Biochemist: A lone tyrosine stands out among the many charged side chains at this site on PhoU, an accessory protein of bacterial phosphate transport.

The target: MAAHLQREIEYLKKRILSLGDVVESAVHDAAVSIEQRNTSLASRVIQDDTEIDQQEVEVEEECLKILALHQPVAHDLRFIIAVLKINNDLERIGDLAVNIAERAVFLETQPKPDISFDFTAMAQTAQQMLKKSLDSLVNQNAHLARQVCAADDTIDDMNRQMYIKVQEAIAAHPQQMGAIIHLLSVSRHLERIADHTTNIAEDVIYMIEGQIVRHKTEKYK

The starting minibinder: MEEEINAASRRFFRVHAALDRTDGDSSAAAILRELLNAALFRLIALILRSRREHRRRKRRRRRRRQ

Predicted complex (target, then binder):
């Protein structure tokens, strides 16, 4: 009875971490494909999205099986529900990685625009936030989850820097506006990936504590 | 849809935490169990509907690429 449920929960932890690793690799490879203008790598990210889709379905089915067969209560119920919701965020992050890779394919058809931004560094920050958010889930560590929420400021700063560089590049090279706007789109996709990782972290805090303490929640900037 | 799911999730976890702090034999606990079941069902239904719609959209995109 309890041993069967705990075995299923441990299996579920393994599956959600495995999905997270595949999604993290997709984000990394998508950013590298932008910086290196590597359309072979971009195409691989796009093609491999079907693996993310398949693993997402398997995690969903496992969550529903556990709910139906074991009728978990208390903390175990909260954990299964958190995984079910976070599974959706992981698939959305995968979609954003595909969107980035699609921009790499398009940008290769254009002359290289005169704008420089470290998409690999921005992607690495988002990857670290994702890994830490999933670790906080499986280890049920609200402190790690709060670190992810705090790290969002770093992504916000990088996105602000990109906006400034876009303005300068368009002013200097208005004929490159189309390509430069596609690079801005890449930055926005990376920001949305980070938003999903903070959503995961917030869900973990909710799972552990049950309610966010409202200290003027609008203080988020 | 995402905002609706997030709101349903917060409600589920709030009700669950309130039940955890409530005497299990009280009439308040009985009410909270009913609220918890309703919140759980709604959250699962929203998540599953959103995933079905999203998968359908992705199948259409994949067909256009081929």
């Amino acid at each position: 009875m309890a041993a069967h449920l705990q075995r299923e929960i441990e299996y579920l932890k393994k599956r959600i971490l495995s999905l997270g690793d595949v999604v993290e690799s997709a984000v990394h490879d998508a950013a590298v494909s932008i910086e290196q203008r590597n359309t072979s790598l971009a195409s691989r990210v796009i093609q491999d999205d079907t693996e993310i889709d398949q693993q997402e379905v398997e995690v969903e089915e496992e969550c529903l099986k556990i709910l139906a067969l074991h009728q978990p209560v208390a903390h175990d119920l909260r954990f299964i529900i958190a995984v079910l919701k976070i599974n959706n965020d992981l698939e959305r992050i995968g979609d954003l990685a595909v969107n980035i890779a699609e921009r790499a394919v398009f940008l290769e058809t254009q002359p290289k625009p005169d704008i420089s931004f470290d998409f690999t560094a921005m992607a690495q920050t988002a990857q670290q936030m994702l890994k830490k958010s999933l670790d906080s889930l499986v280890n049920q560590n609200a402190h790690l989850a709060r670190q992810v929420c705090a790290a969002d400021d770093t992504i916000d700063d990088m996105n602000r820097q990109m906006y400034i560089k876009v303005q300068e590049a368009i002013a200097a090279h208005p004929q490159q506006m189309g390509a430069i706007i596609h690079l801005l789109s890449v930055s926005r996709h990376l920001e949305r990936i980070a938003d999903h990782t903070t959503n995961i972290a917030e869900d973990v805090i909710y799972m552990i504590e049950g309610q966010i303490v409202r200290h003027k929640t609008e203080k988020y900037k | 849809m995402e905002e609706e799911i997030n709101a349903a999730s917060r409600r589920f976890f709030r009700v669950h935490a309130a039940l955890d702090r409530t005497d299990g034999d009280s009439s308040a606990a009985a009410i909270l169990r009913e609220l918890l079941n309703a919140a759980l069902f709604r959250l699962i239904a929203l998540i599953l509907r959103s995933r079905r719609e999203h998968r359908r959209r992705k199948r259409r995109r994949r067909r256009r690429r081929q």

Structural biologist: That tyrosine is the target's Y206, one of the residues met by the binder's two helices. All structures and rankings here are computed, with no binding measured.

Biochemist: The first candidate mutates the binder with S9->V, R51->K and K58->R. S9 rests on the target's K85, R51 pairs with E56, and K58 with D49, D53, E91 and D95.

Structural biologist: It ranks far lower than the start. V9 still meets K85 and K51 reaches E56 and E60, but R58 loses D53. Arginine may fit that acidic cluster less well, though the mutations can't be separated.

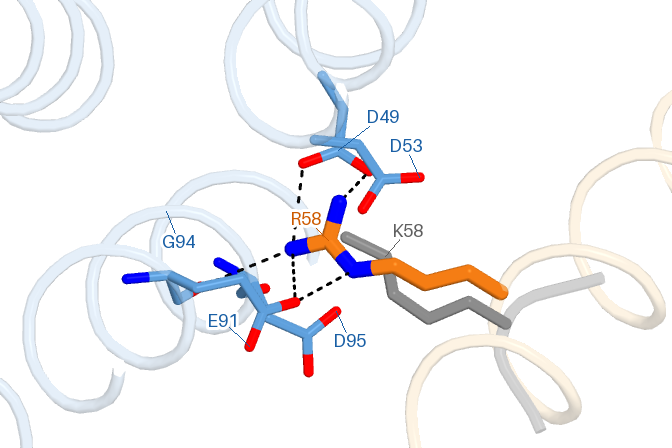
K58->R near the target's D49, D53, E91 and D95, with the old side chain gray, the new one orange and target residues blue. Throughout, dashed lines are the polar contacts of just the one model drawn; the description keeps to bonds found in a majority of the models.

Biochemist: What about T22->S in the binder's loop, with A28->D and A30->R in its second helix? None has a steady target contact beforehand.

Structural biologist: The ranking is about level, so the start stays. D28 gains a salt bridge to the target's K216, apparently too peripheral to matter.

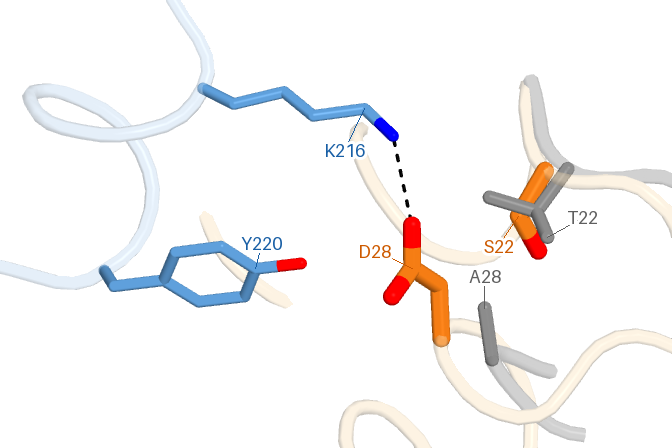
A28->D and T22->S, with the target's K216 and Y220.

Biochemist: Take R14->V, H16->N and A18->E in the first helix. R14 grazes the target's G210, H16 hydrogen-bonds to R78 and the A74 backbone, and A18 is free.

Structural biologist: This ranks higher and becomes the best design so far. V14 brushes Y206, G210 and Q211, N16 keeps the bond to R78, and E18 touches nothing. Shedding positive charge near R78 may help, but the contacts offer no clear explanation.

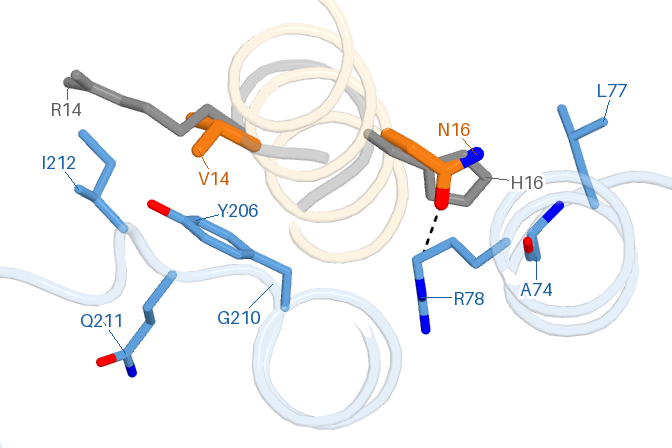
H16->N and R14->V, with the target's A74, R78, Y206, G210 and Q211.

Biochemist: On that background come R11->H, D20->E and A28->R. Only D20 contacts the target, lying against A74 and pairing with R78.

Structural biologist: It ranks higher, and all three are carried forward. E20 keeps both partners, H11 and R28 stay free, and the binder's N16 gains a bond to the A74 backbone. Glutamate's extra reach may let this end settle better.

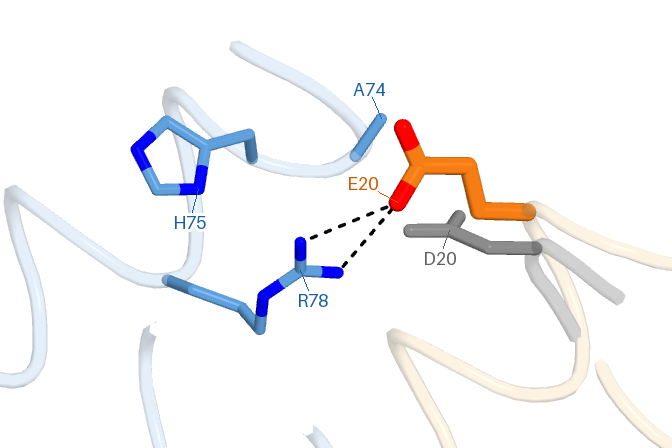
D20->E beside the target's A74, H75 and R78.

Biochemist: How do N6->D, R51->K and E53->D fare? N6 hydrogen-bonds to the target's K85 and N199, R51 engages E56, N88 and E91, and the binder's E53 is free.

Structural biologist: They rank far lower than the best design so far. K51 retains those partners. D6 pairs with K85 but loses N199 and sits near the target's D203, so repulsion is one possible cost.

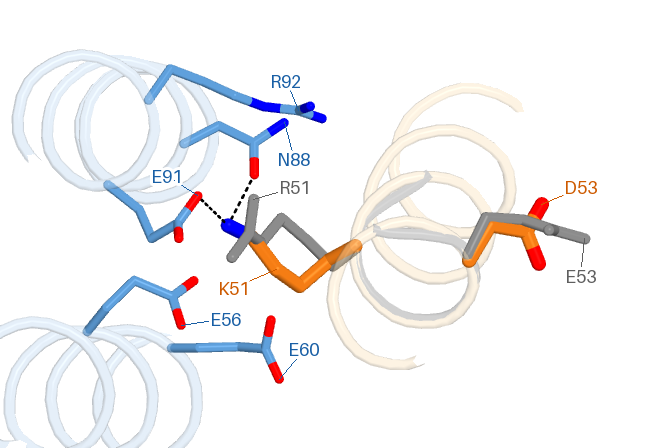
R51->K and E53->D, with the target's E56, N88, E91 and R92.

Biochemist: Consider V14->S, N16->L and K58->R. V14 lies against the target's Y206, Q211 and I212, N16 bonds to A74 and R78, and K58 sits in the acidic cluster.

Structural biologist: That candidate ranks much lower. S14 gives up the packing, L16's side chain cannot hydrogen-bond, and R58 loses its salt bridges to D53 and D95. Any of these could contribute.

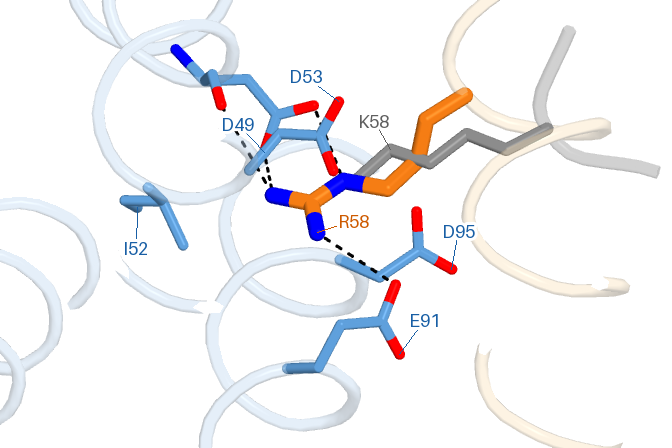
K58->R among the target's D49, D53, E91 and D95.

Biochemist: And L48->Y, H54->R and K58->R? L48 nestles against the target's E60 and L64, H54 bonds to E91, R92 and D95, and K58 has its acidic partners.

Structural biologist: Far lower in the ranking. Y48 holds no steady contact, R54 turns to N88 and E91, and R58 loses D95. Tyrosine may be too bulky for leucine's place, and the arginines may compete for E91.

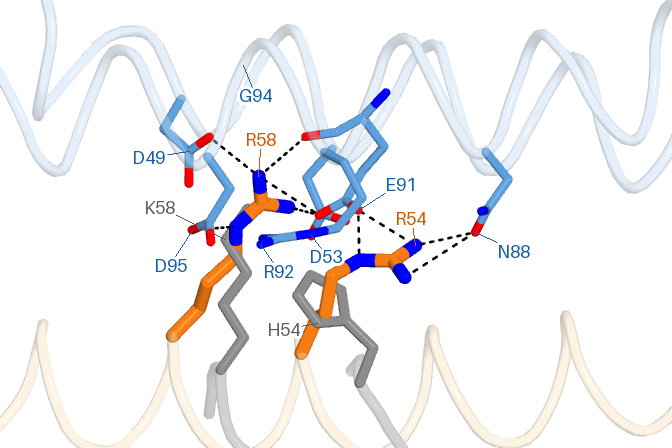
K58->R and H54->R near the target's D53, N88, E91 and D95.

Biochemist: Another candidate has E3->Q, N16->D and L40->Y. E3 is free, N16 bonds to the target's A74 and R78, and L40 covers L77 and I81.

Structural biologist: It also ranks far lower. D16 forms a salt bridge with R78 and Y40 adds L67, which sounds favorable. But aspartate cannot donate asparagine's hydrogen bond to the A74 backbone, and that may outweigh the gains.

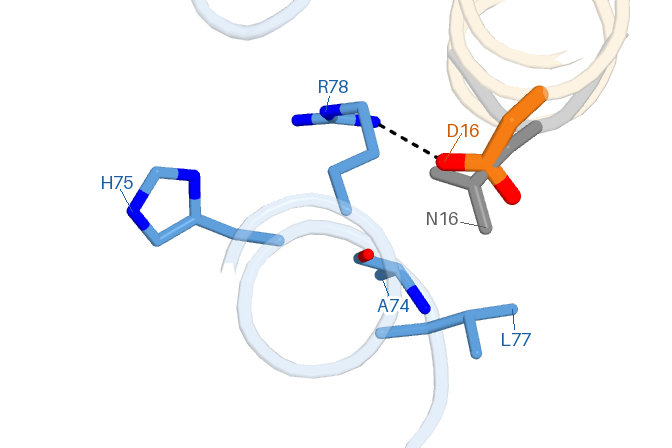
N16->D beside the target's A74, L77 and R78.

Biochemist: What happens with S9->A, E20->Q and L40->S? S9 touches the target's K85, E20 meets A74 and R78, and L40 covers L77 and I81.

Structural biologist: The design ranks much lower. A9 keeps K85, but Q20 offers R78 only a neutral hydrogen bond and S40 loses contact. Both charge pairing and hydrophobic cover are reduced, and either could matter.

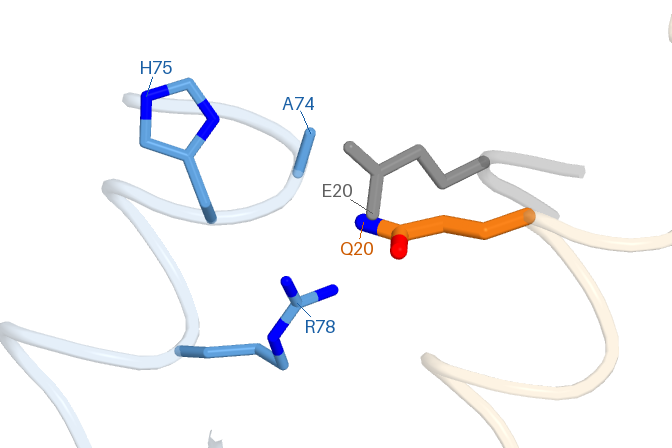
E20->Q with the target's A74, H75 and R78.

Biochemist: Now E2->Q, E3->R and R51->E. E2 pairs with the target's R92, E3 is free, and R51 pairs with E56 and E91.

Structural biologist: These rank far lower. Q2 trades its salt bridge for contacts with N88, D89 and H196, while R3 stays free. E51 picks up R92 but brings negative charge close to E56 and E91, probably a poor exchange.

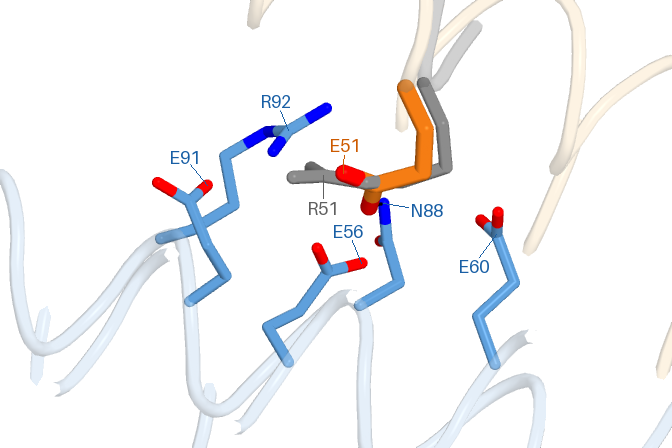
R51->E among the target's E56, N88, E91 and R92.

Biochemist: How about R10->Q, F12->Y and R62->Q? R10 meets the target's E202 and Y206, F12 rests on L77, R78 and I81, and R62 pairs with D49 and D53.

Structural biologist: Again the candidate ranks far lower. All three replacements only skim the target. Glutamine cannot form the salt bridges, and tyrosine's hydroxyl may be unwelcome on the greasy patch.

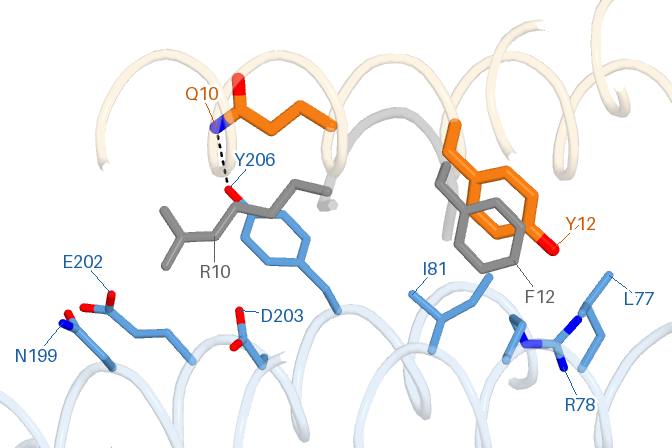
F12->Y and R10->Q, with the target's L77, I81, E202 and Y206.

Biochemist: Take F13->Y, I47->L and R62->F. F13 sits among the target's R78, I81, A82, Y206 and M207, I47 meets L84 and K85, and R62 pairs with D49 and D53.

Structural biologist: This ranks lower, though less steeply. Y13 bonds to D203 but leaves I81, L47 adds N88, and F62 finds no partner. The lost salt bridges may outweigh the additions.

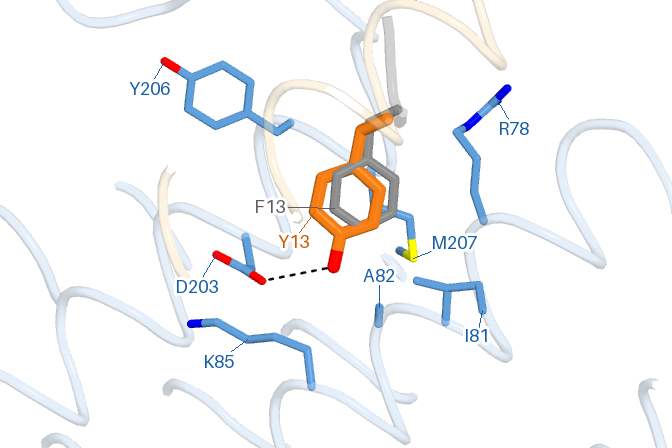
F13->Y among the target's I81, A82, D203, Y206 and M207.

Biochemist: What of E2->D, L43->A and H54->F? E2 pairs with the target's R92, L43 grazes I81, and H54 hydrogen-bonds to E91, R92 and D95.

Structural biologist: It ranks higher and is now the best design so far. D2 keeps R92, A43 makes no contact, and F54 lies against E91, R92 and D95. Charged side chains have hydrocarbon stems that a ring can cover, which may explain the gain. However, the binder's R10 also picks up N199 and D203, so the credit is uncertain.

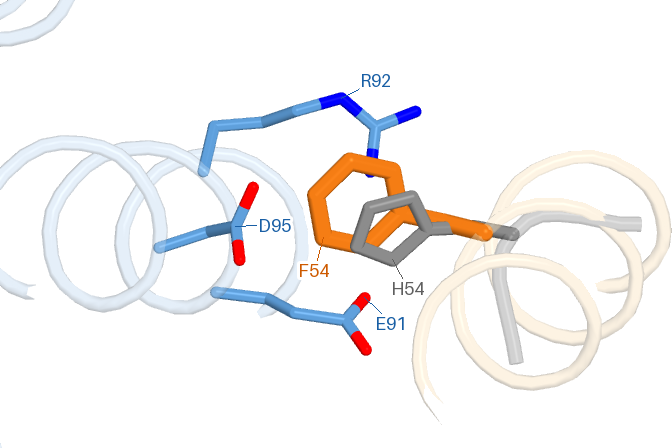
H54->F against the target's E91, R92 and D95.

Biochemist: From there, consider N6->D, F41->P and R51->K. N6 bonds to the target's K85 and N199, F41 has no target contact, and R51 engages E56, E60, N88 and E91.

Structural biologist: The candidate ranks far lower, and the binder sits in a different pose, with D6 at the target's R103 and K51 at Y163. Proline may disrupt the second helix, although N6->D with R51->K fares poorly without it too.

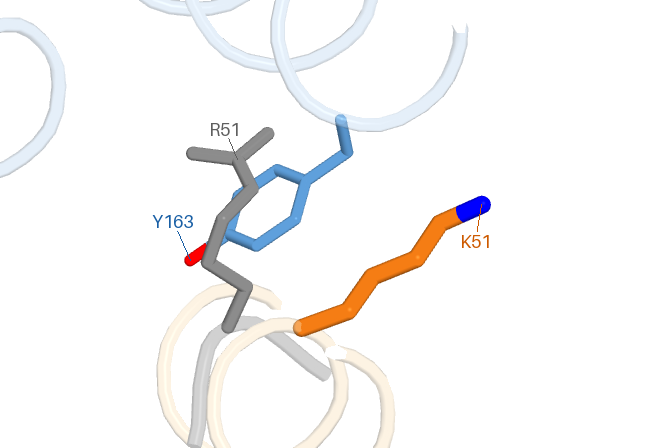
R51->K near the target's Y163, with the old binder overlaid on the new pose.

Biochemist: And R10->F, L40->F and R51->K? R10 engages the target's N199, E202, D203 and Y206, L40 covers L77 and I81, and R51 pairs with E60 and E91.

Structural biologist: It ranks lower. F40 adds L67, but F10 only leans on D203 and Y206, and K51 pairs with E56 and E60, losing E91. Giving up R10's polar network is a plausible cost.

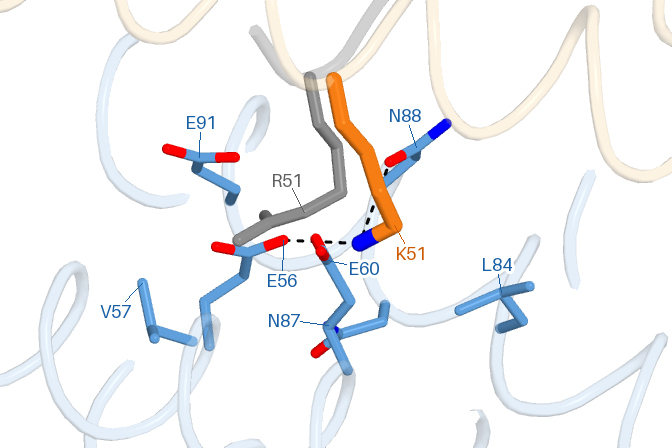
R51->K near the target's E56, E60, N88 and E91.

Biochemist: Which design comes out on top?

Structural biologist: The one carrying E2->D, R11->H, R14->V, H16->N, A18->E, D20->E, A28->R, L43->A and H54->F. It ranks far higher than the start, with a confidently predicted interface.

Its sequence: MDEEINAASRHFFVVNAELERTDGDSSRAAILRELLNAALFRAIALILRSRREFRRRKRRRRRRRQ

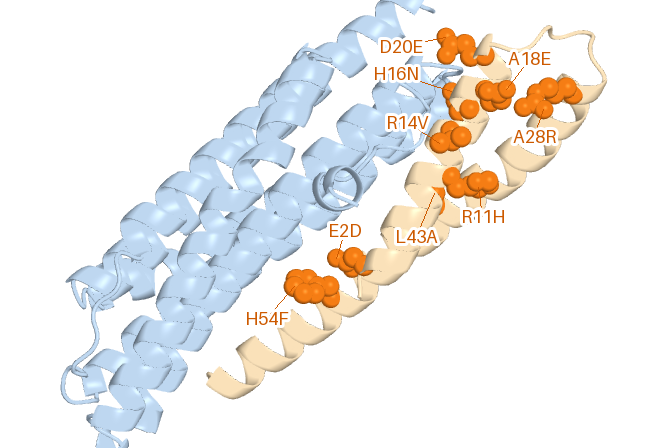
The whole final complex, with the target pale blue, the binder pale orange and side chains differing from the start as orange spheres.

Biochemist: So what does this target want from a binder?

Structural biologist: The predictions favor a hydrophobic center: binder F12, F13, L40, I44, I47 and L48 over the target's L64, L77, I81, L84 and Y206. Around it they favor matched charges, with D2 facing the target's R92, E20 facing R78, R10 facing E202 and D203, R51 facing E60 and E91, and K58 and R62 facing D49 and D53. Neutral amides suit binder positions 6 and 16, valine suits 14, and an aromatic ring suits 54.

Since mutations come in groups, the cautions are tentative. The predictions disfavor candidates that swap arginine and lysine at 51 or 58, strip the charge from 10, 20 or 62, replace the leucines at 40 or 48, add hydroxyls to the rings at 12 or 13, or put proline in the second helix.